A broad, oily protein surface edged with positive charge poses a double problem: a binder must cover hydrophobic side chains of different shapes while accommodating the lysines and arginines beside them. The target here, a serine aminopeptidase S33 domain-containing protein from Pseudomonadota, presented such a site across its helices, strands and loops.

Target sequence: MRTEEVVFSSAGTSLAGTLTLPANQSPCSCVVMVHGSGPQDRDGNISGFNVRIFKLLAEYFAQKGIAALRYDKRGCAQSGGSFINSGLSEMVNDACSAIDYAGERIEVDKRCIYVLGHSEGAVLAPEIGLKRPNLAGLIMLCASIRSFEEDFIKNSEVLNQDLAKVTGIKGILARWLFHTKDPAKSVADLRRKVEKTNSKRMWISFSRVSTKFYRETFNYDIKTYLRENKLPILAIGGSKDFQCHPDDTRQIPSISQSETTVHIIENMDHMLRTQEENPTLLSYKNAGEKPMMQEVKELISNWVRSKT

Starting minibinder, 74 residues: MNINQILAFRLLSMSDEELLKFLERVLAYKKGGDDGDIFDLFFGDDDDDDDDDDKEQKKENFKRLKKIVKKLMK

Structure prediction before any mutation:
């Protein structure tokens, strides 16, 4: 396994990343990795959530003769630009630029480039595929196909339930800060705020957020892109994913026009780790200390090799 | 996860000792102090281009947090 630090341009912005190469195969297939939501580095880490999903996948793929390209999200870590001024369109365009860069590498077979997205990155993968129709396939991990409003309401209800279980001072403080009395009203109010403002940034609760991100997310319908998709899809969900329900993954074949392979991995959570109990938000506290499930790594590598 | 889930996770993941230190820092924090921004430490605000409106909103958010913590500690 060899690693190379790389820089590529996306619309005048320098994006920094890592190309992970197998020791013995050239040219080889390459998987370009697309982040979930939040200010993620190239490994897929956010502060407090160091689960290293993309690093672990890239290292496993190299053992299987598959290259991987991962990069720091725009405005994060060593990449230029501004995360707080970015939305979904920048994430899609940056992924397209990463694909183009991978295709310029002599170590990479440009006919065998795949996009792998996790969570929100999986939601973006069909649009990326339409913008780069020469991709060999799309790998969608833990996708949601429901609207942002539906996800917001469900996530708020789950959070309220988790907060209600916490005793003591910590629980009282957490509920005062984060309980959402009427999630449907809250997301409707957020939508109106996003529609009225001309500011690039706005404040939600205690956090500054990208107006562009929320505006684009409210208007994003993955099904539009899935209906037009012609690329092969590997879609994988986990039976213990409370953020992106596995039924959403099961629905993808009924929407996409192309060959779609679906797996729901028993006892896999949103972080691709084993979860045998009913998960709560706190179930993630030690996720980075668990190994990634072998089954998900095998399913992806076998599928990529079967297409090569 | 949405923003509130991330922030709740950070709060709920604290040990009792970490929580007490956090509460003490919130109550003892002085405007214009040099201890770093308690909001940035806890809430994970990683922007490095705060403007005047952002600084003012952070002050208002801190006042809200301190008021809540004072009520909790009564």
């Amino acid at each position: 396994m060899r690693t190379e630090e790389v820089v590529f341009s996306s619309a005048g912005t320098s994006l920094a990343g890592t190309l992970t190469l197998p020791a013995n195969q050239s040219p080889c297939s390459c998987v370009v990795m697309v982040h979930g939501s939040g200010p993620q580095d190239r490994d897929g880490n956010i502060s407090g959530f160091n689960v290293r999903i993309f690093k672990l996948l890239a290292e496993y793929f190299a053992q299987k003769g598959i290259a991987a390209l991962r990069y720091d999200k725009r405005g994060c870590a060593q990449s230029g630009g501004s995360f707080i001024n970015s939305g979904l369109s920048e994430m899609v365009n940056d992924a397209c630029s990463a694909i183009d860069y991978a295709g310029e590498r002599i170590e990479v077979d440009k006919r065998c480039i795949y996009v792998l997205g996790h969570s929100e990155g999986a939601v973006l993968a069909p649009e990326i595929g339409l913008k780069r129709p020469n991709l060999a396939g799309l790998i969608m991990l833990c996708a949601s196909i429901r609207s942002f409003e539906e996800d917001f309401i469900k996530n708020s209800e789950v959070l309220n339930q988790d907060l209600a279980k916490v005793t003591g001072i910590k629980g009282i403080l957490a509920r005062w800060l984060f309980h959402t009395k009427d999630p449907a009203k809250s997301v409707a109010d957020l939508r109106r705020k996003v529609e009225k403002t001309n500011s690039k940034r706005m404040w939600i609760s205690f956090s500054r957020v990208s107006t562009k991100f929320y505006r684009e997310t409210f208007n994003y319908d993955i099904k539009t892109y899935l209906r037009e998709n012609k690329l092969p899809i590997l879609a994988i969900g986990g039976s213990k994913d409370f953020q992106c329900h596995p039924d959403d993954t099961r629905q993808i074949p009924s929407i996409s026009q192309s060959e779609t392979t679906v797996h729901i991995i028993e006892n896999m959570d949103h972080m691709l780790r084993t979860q045998e109990e009913n998960p709560t938000l706190l179930s993630y506290k030690n996720a980075g200390e668990k190994p990634m499930m072998q089954e998900v790594k095998e399913l992806i590598s076998n599928w990529v090799r079967s297409k090569t | 996860m949405n923003i509130n889930q991330i922030l709740a996770f950070r709060l709920l993941s604290m040990s009792d000792e970490e929580l007490l230190k956090f509460l003490e820092r919130v109550l003892a924090y002085k405007k214009g102090g040099d201890d770093g921004d308690i909001f940035d430490l806890f809430f994970g605000d990683d922007d490095d281009d705060d403007d005047d409106d952002d600084k003012e909103q952070k002050k208002e958010n801190f006042k809200r947090l301190k008021k809540i913590v004072k009520k909790l500690m009564k």

Nothing was measured in a laboratory: a model predicted the structures, and its interface score decided each outcome. Each variant was built on the best design so far and compared with it, and only improvements were carried forward.

## Variant 1: position 11

Isoleucine in place of Leu11, in the binder's first helix, left predicted affinity essentially unchanged. Leucine had rested against target Leu173 and Ala174, whereas isoleucine met Leu173 and Phe178. One hydrophobic contact apparently substituted for another, and leucine was retained.

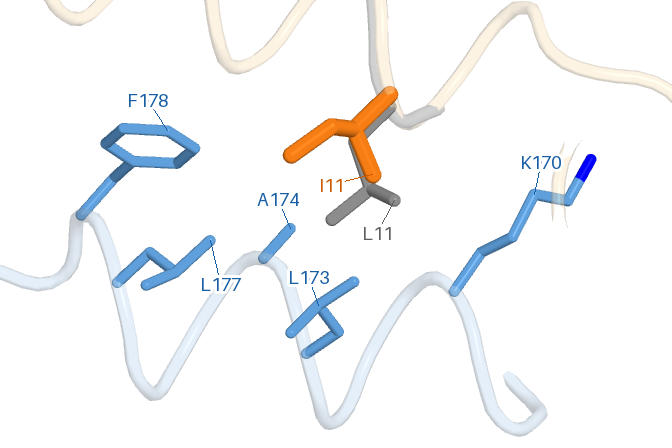
Isoleucine (orange) in place of Leu11 (gray), with target residues including Leu173, Ala174 and Phe178 in blue. Throughout, dashed lines are the polar contacts of just the one model drawn; some don't hold up in repeat predictions, and the text doesn't count them.

## Variant 2: positions 12 and 64

With glutamate in place of Leu12 and glutamine in place of Arg64, predicted affinity decreased sharply. In the first helix, Leu12 had nestled among target Val166, Lys170 and Leu282; in the fourth, Arg64 had leaned on target Phe206. The variant could not be placed reliably on the target. Burying a carboxylate among nonpolar groups was a plausible cause, although neither mutation was tested alone.

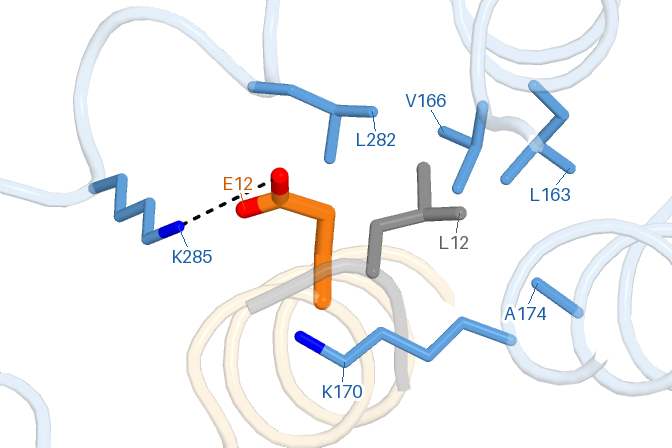
Glutamate in place of Leu12, with target Val166, Lys170 and Leu282.

## Variant 3: position 13

Valine in place of Ser13, at the end of the first helix, made no appreciable difference to computed binding. Both residues lay against target Lys285, though a backbone hydrogen bond to that lysine disappeared with valine. The bond seemed to contribute little, and serine stayed.

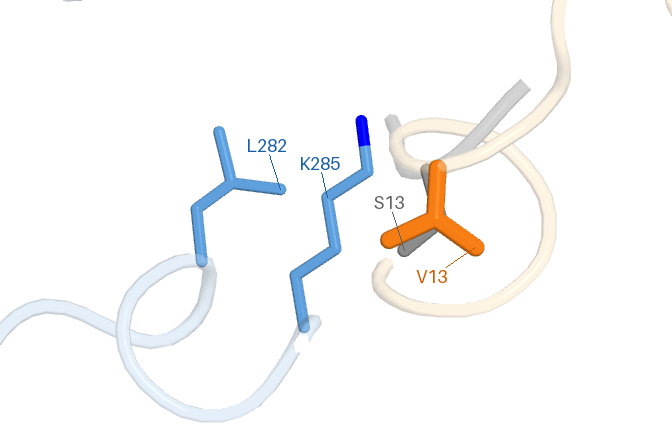
Valine in place of Ser13, beside target Leu282 and Lys285.

## Variant 4: position 7

Serine in place of Leu7, in the first helix, increased predicted affinity. Serine still touched target Phe178, as leucine had. Elsewhere, binder Met1 reached target Gln243, and binder Phe43 gained contact with target Pro39 and a backbone hydrogen bond to Ser207, while binder Asp54 lost its salt bridge to target Arg201. The smaller side chain may have given the loop bearing Phe43 room to settle. This became the best design so far.

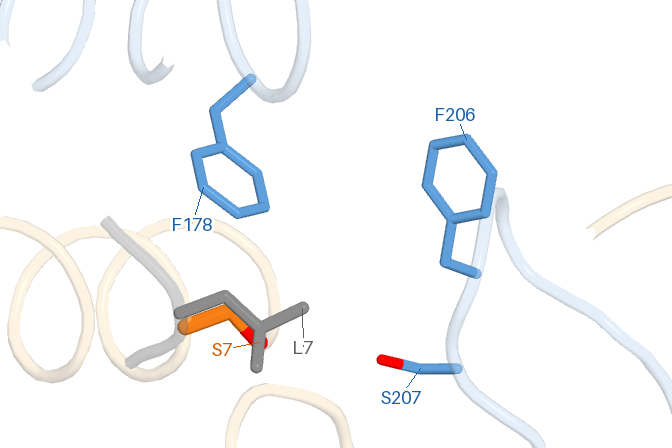
Serine in place of Leu7, near target Phe178, Phe206 and Ser207.

## Variant 5: position 8

The variant with phenylalanine in place of Ala8 ranked lower. From the first helix, alanine had touched only target Phe178; the ring also reached Leu159, Asp162, Leu163, Val166, Ala174 and Leu282. However, binder Phe9 and Ser13 no longer rested on target Lys285, nor binder Leu12 on target Lys170. The added bulk probably shifted the helix, making contacts at its neighbors' expense. Alanine was kept.

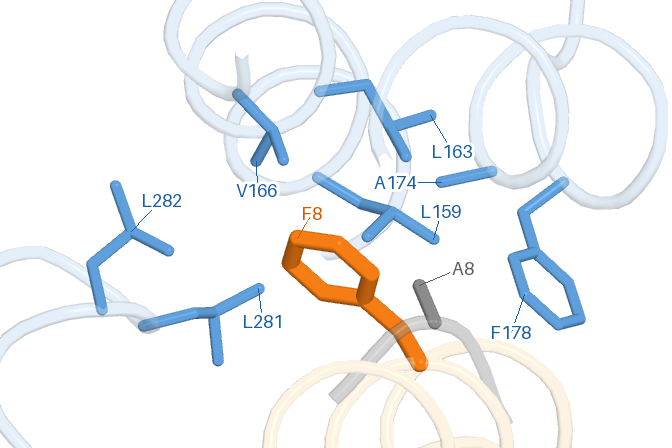
Phenylalanine in place of Ala8, among target Leu159, Leu163, Phe178 and Leu282.

## Variant 6: position 42

With glutamine in place of Phe42, computed binding went down. This loop phenylalanine had lain against target Phe178 and Phe206, whereas glutamine only grazed target Pro39. Binder Phe43 also lost its backbone hydrogen bonds to target Ser207 and Arg208. The ring appeared to anchor the loop between aromatic partners, a loss that new hydrogen bonds from the first helix did not offset. The mutation was discarded.

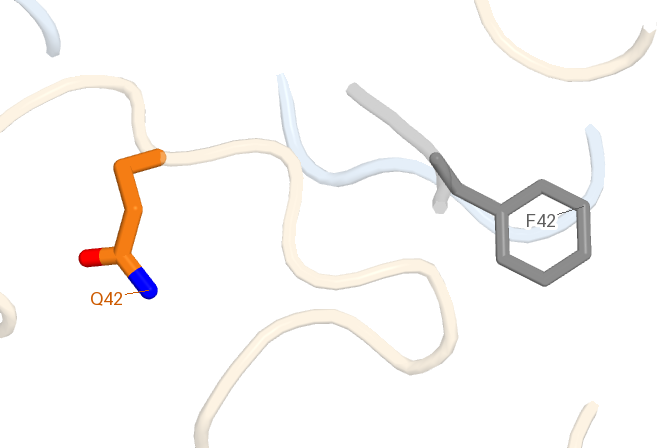
Glutamine in place of Phe42, with the previous binder superimposed on the new pose and no target residue near enough to draw.

## Variant 7: positions 13 and 60

Threonine in place of Ser13, together with alanine in place of Glu60, was inferior by the score. Threonine preserved the contact with target Lys285, and position 60, in the fourth helix, had no steady partner before or after. Binder Phe42 nevertheless left target Phe206, and the backbone hydrogen bonds of binder Phe43 were lost again. Contacts at the mutated sites did not explain the result, and neither mutation was kept.

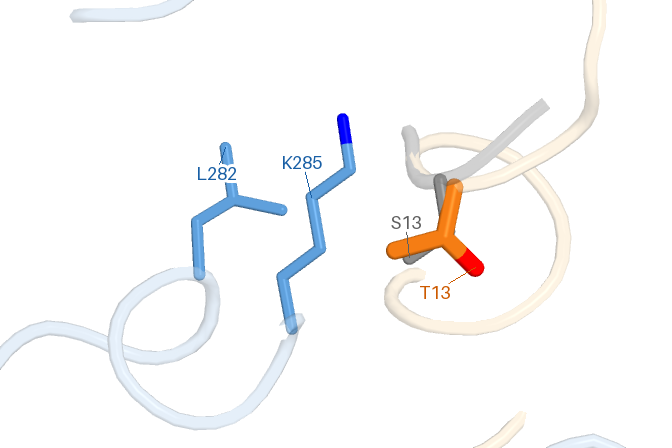
Threonine in place of Ser13, beside target Leu282 and Lys285.

## Variant 8: position 72

Lysine in place of Leu72, near the end of the fourth helix, decreased predicted affinity. Leucine had covered target Ile169, Ile172, Leu173 and Trp176; lysine kept only Ile172 and Trp176. A flexible chain with a charged tip probably suited this nonpolar patch less well than a branched hydrocarbon. Leucine remained.

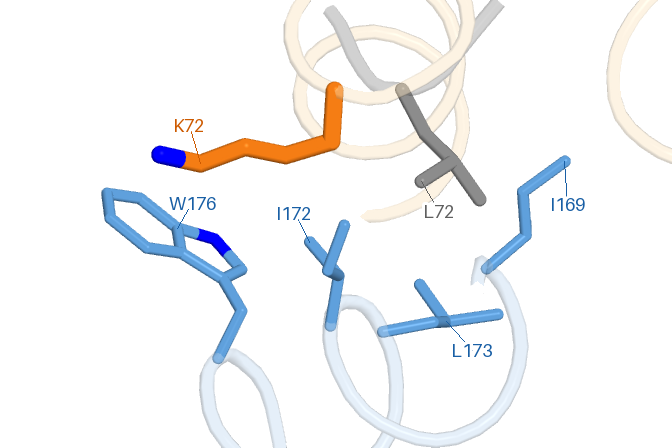
Lysine in place of Leu72, with target Ile169, Ile172, Leu173 and Trp176.

## Variant 9: positions 8 and 13

With methionine in place of Ala8 and aspartate in place of Ser13, predicted affinity was lower. Methionine extended beyond target Phe178 to Leu159 and Leu163, and aspartate turned the contact with target Lys285 into a salt bridge. Meanwhile, binder Met1 and Gln5 lost hold of target Gln243 and Asn155, respectively. Crowding at position 8 would fit the earlier phenylalanine result, but the two mutations could not be separated. Both were dropped.

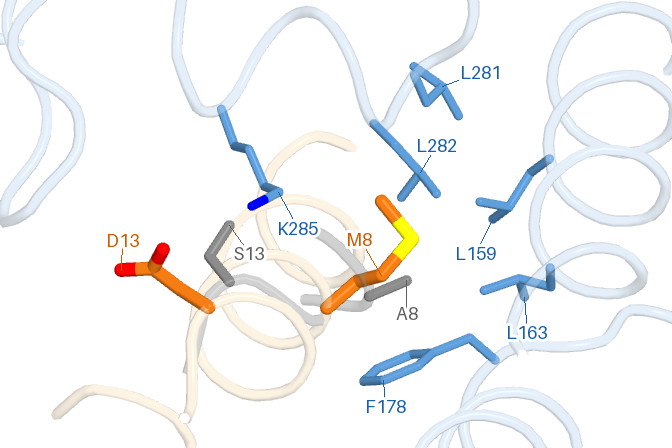
Methionine in place of Ala8 and aspartate in place of Ser13, with target Leu159, Leu163, Phe178 and Lys285.

## Variant 10: position 68

With phenylalanine in place of Ile68, in the fourth helix, computed binding went up. Isoleucine had reached only target Trp176, while the ring also covered Ile172 and Leu173, the latter no longer touched by binder Leu72. In the binder's loop, Phe42 gained target Leu177, and Gly44 formed a backbone hydrogen bond to target Arg208. The flat ring likely filled the hydrophobic face of the target helix more completely. Phe68 joined Ser7 in the best design so far.

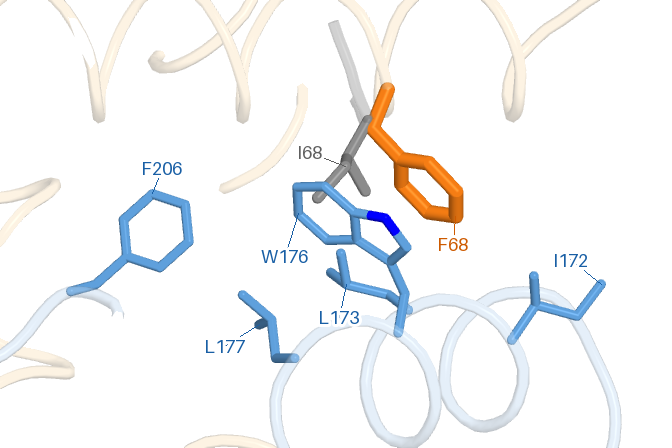
Phenylalanine in place of Ile68, with target Ile172, Leu173 and Trp176.

## Variant 11: position 68

Tryptophan in place of Phe68 ranked lower. The larger ring stayed on target Trp176 but exchanged Ile172 and Leu173 for Leu177 and Phe206. This suggested that where the ring lay mattered more than its size or aromatic character alone. Phenylalanine was retained.

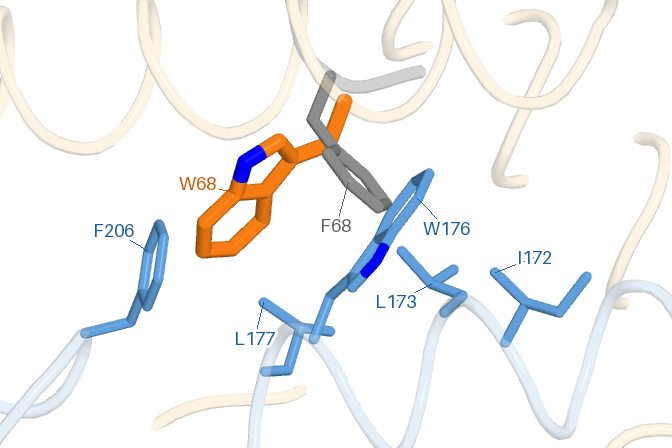
Tryptophan in place of Phe68, with target Ile172, Leu173, Trp176, Leu177 and Phe206.

## Variant 12: position 6

Proline in place of Ile6, in the first helix, ranked about level. Isoleucine had merely brushed target Ile46, and proline had no steady partner. The binder's amino terminus rearranged its contacts: Met1 left target Phe49, Gln243 and Tyr284, while binder Asn2 and Asn4 gained hydrogen bonds to target Ser156 and the Phe178 backbone. Gains and losses may have balanced, and proline was not adopted.

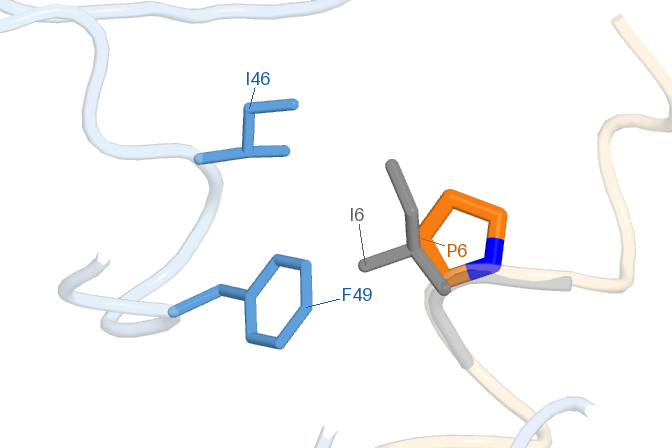
Proline in place of Ile6, near target Ile46 and Phe49.

## Variant 13: position 49

With glycine in place of Asp49, in the binder's acidic loop, computed binding held steady. Aspartate had made a salt bridge and a backbone hydrogen bond with target Arg201, which glycine scarcely reached. Such charge pairs can be worth little when water competes for them, as perhaps happened here. Aspartate stayed.

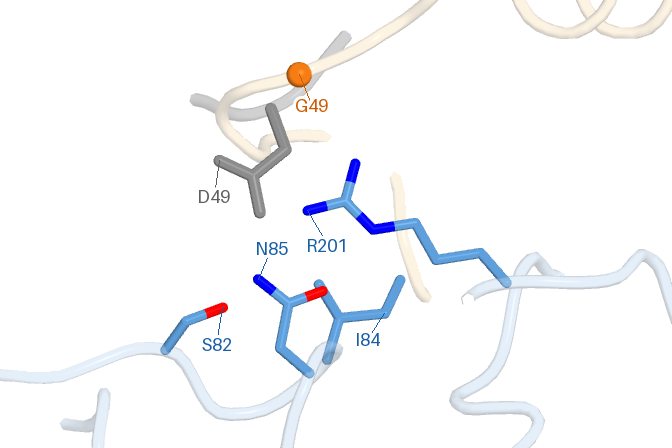
Glycine in place of Asp49, near target Ile84, Asn85 and Arg201.

## Variant 14: position 68

Methionine in place of Phe68 was inferior by the score. It touched target Trp176 and Phe206 but gave up Ile172 and Leu173, and binder Gly44 lost its hydrogen bond to target Arg208. Of the four residues compared here, only phenylalanine spanned target Ile172, Leu173 and Trp176, which probably explained its advantage. It was kept again.

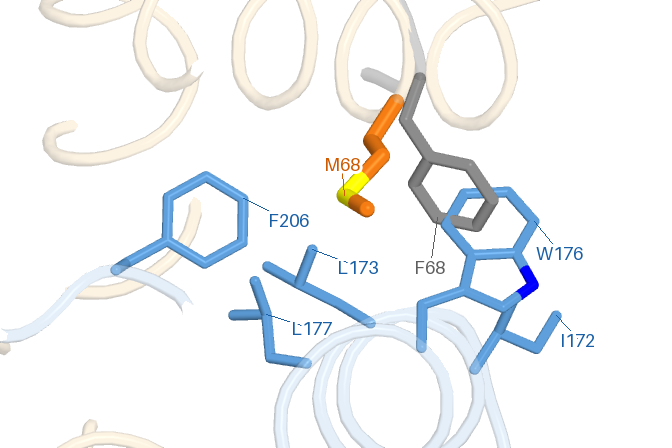
Methionine in place of Phe68, with target Ile172, Leu173, Trp176 and Phe206.

## Variant 15: positions 45 and 50

With valine in place of Asp45 and methionine in place of Asp50, both in the acidic loop, predicted affinity was higher. Asp45 had lacked a steady partner, and valine lightly brushed target Trp203, Phe206 and Ser207. Methionine traded a salt bridge to target Arg208 for packing against that arginine and Trp203. Nonpolar cover may have been worth more than another negative charge, since binder Asp47 and Asp54 paired with target Arg208. Neither mutation could be credited alone, and both were carried forward.

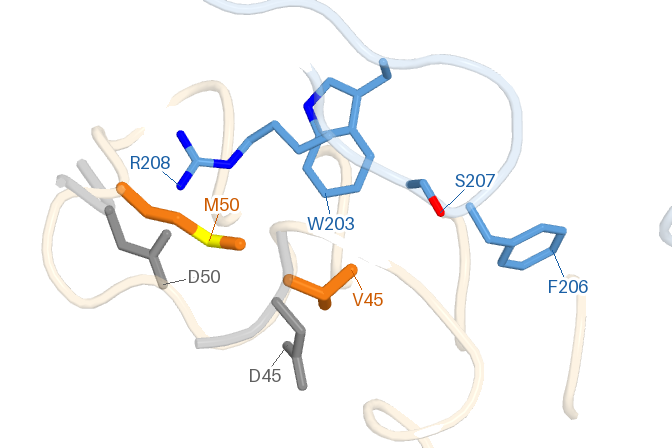
Methionine in place of Asp50 and valine in place of Asp45, with target Trp203, Phe206, Ser207 and Arg208.

## What the predictions favored

The best design overall combined Ser7, Val45, Met50 and Phe68, and its predicted affinity was far higher than that of the starting design, with a confidently modelled interface.

Final sequence: MNINQISAFRLLSMSDEELLKFLERVLAYKKGGDDGDIFDLFFGVDDDDMDDDDKEQKKENFKRLKKFVKKLMK

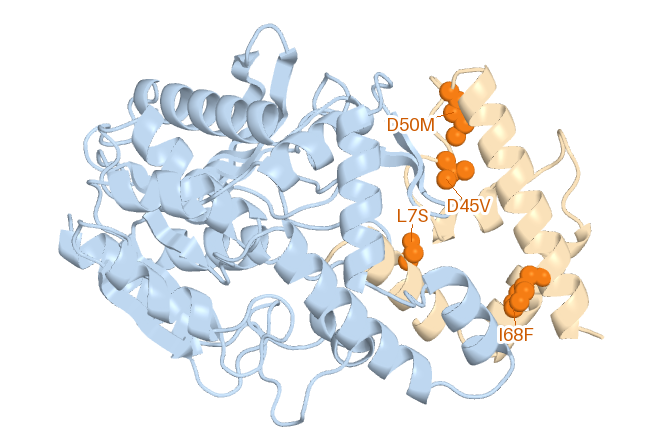
The final complex, with the target pale blue, the binder pale orange and the side chains that differ from the start as orange spheres.

The predictions favored hydrophobic contact from three parts of the binder. In the first helix, Phe9, Leu11 and Leu12 supplied it, alongside small residues at positions 7 and 8. In the loop, aromatic Phe42 lay against target Phe178 and Phe206, with the adjoining backbone hydrogen-bonded to target Ser207 and Arg208. Nonpolar residues at positions 45 and 50 were favored as a pair near target Trp203, while remaining aspartates met the arginines. In the fourth helix, phenylalanine at 68 and leucine at 72 best covered the target patch from Ile169 to Trp176.

Binder positions 6, 11, 13 and 49 each tolerated a substitution without gain. The predictions argued against bulk at 8, a polar replacement for the ring at 42, tryptophan or methionine at 68, and charge at 72 and probably at 12. Above all, they favored side chains sized to fit the target's hydrophobic patches without displacing their neighbors.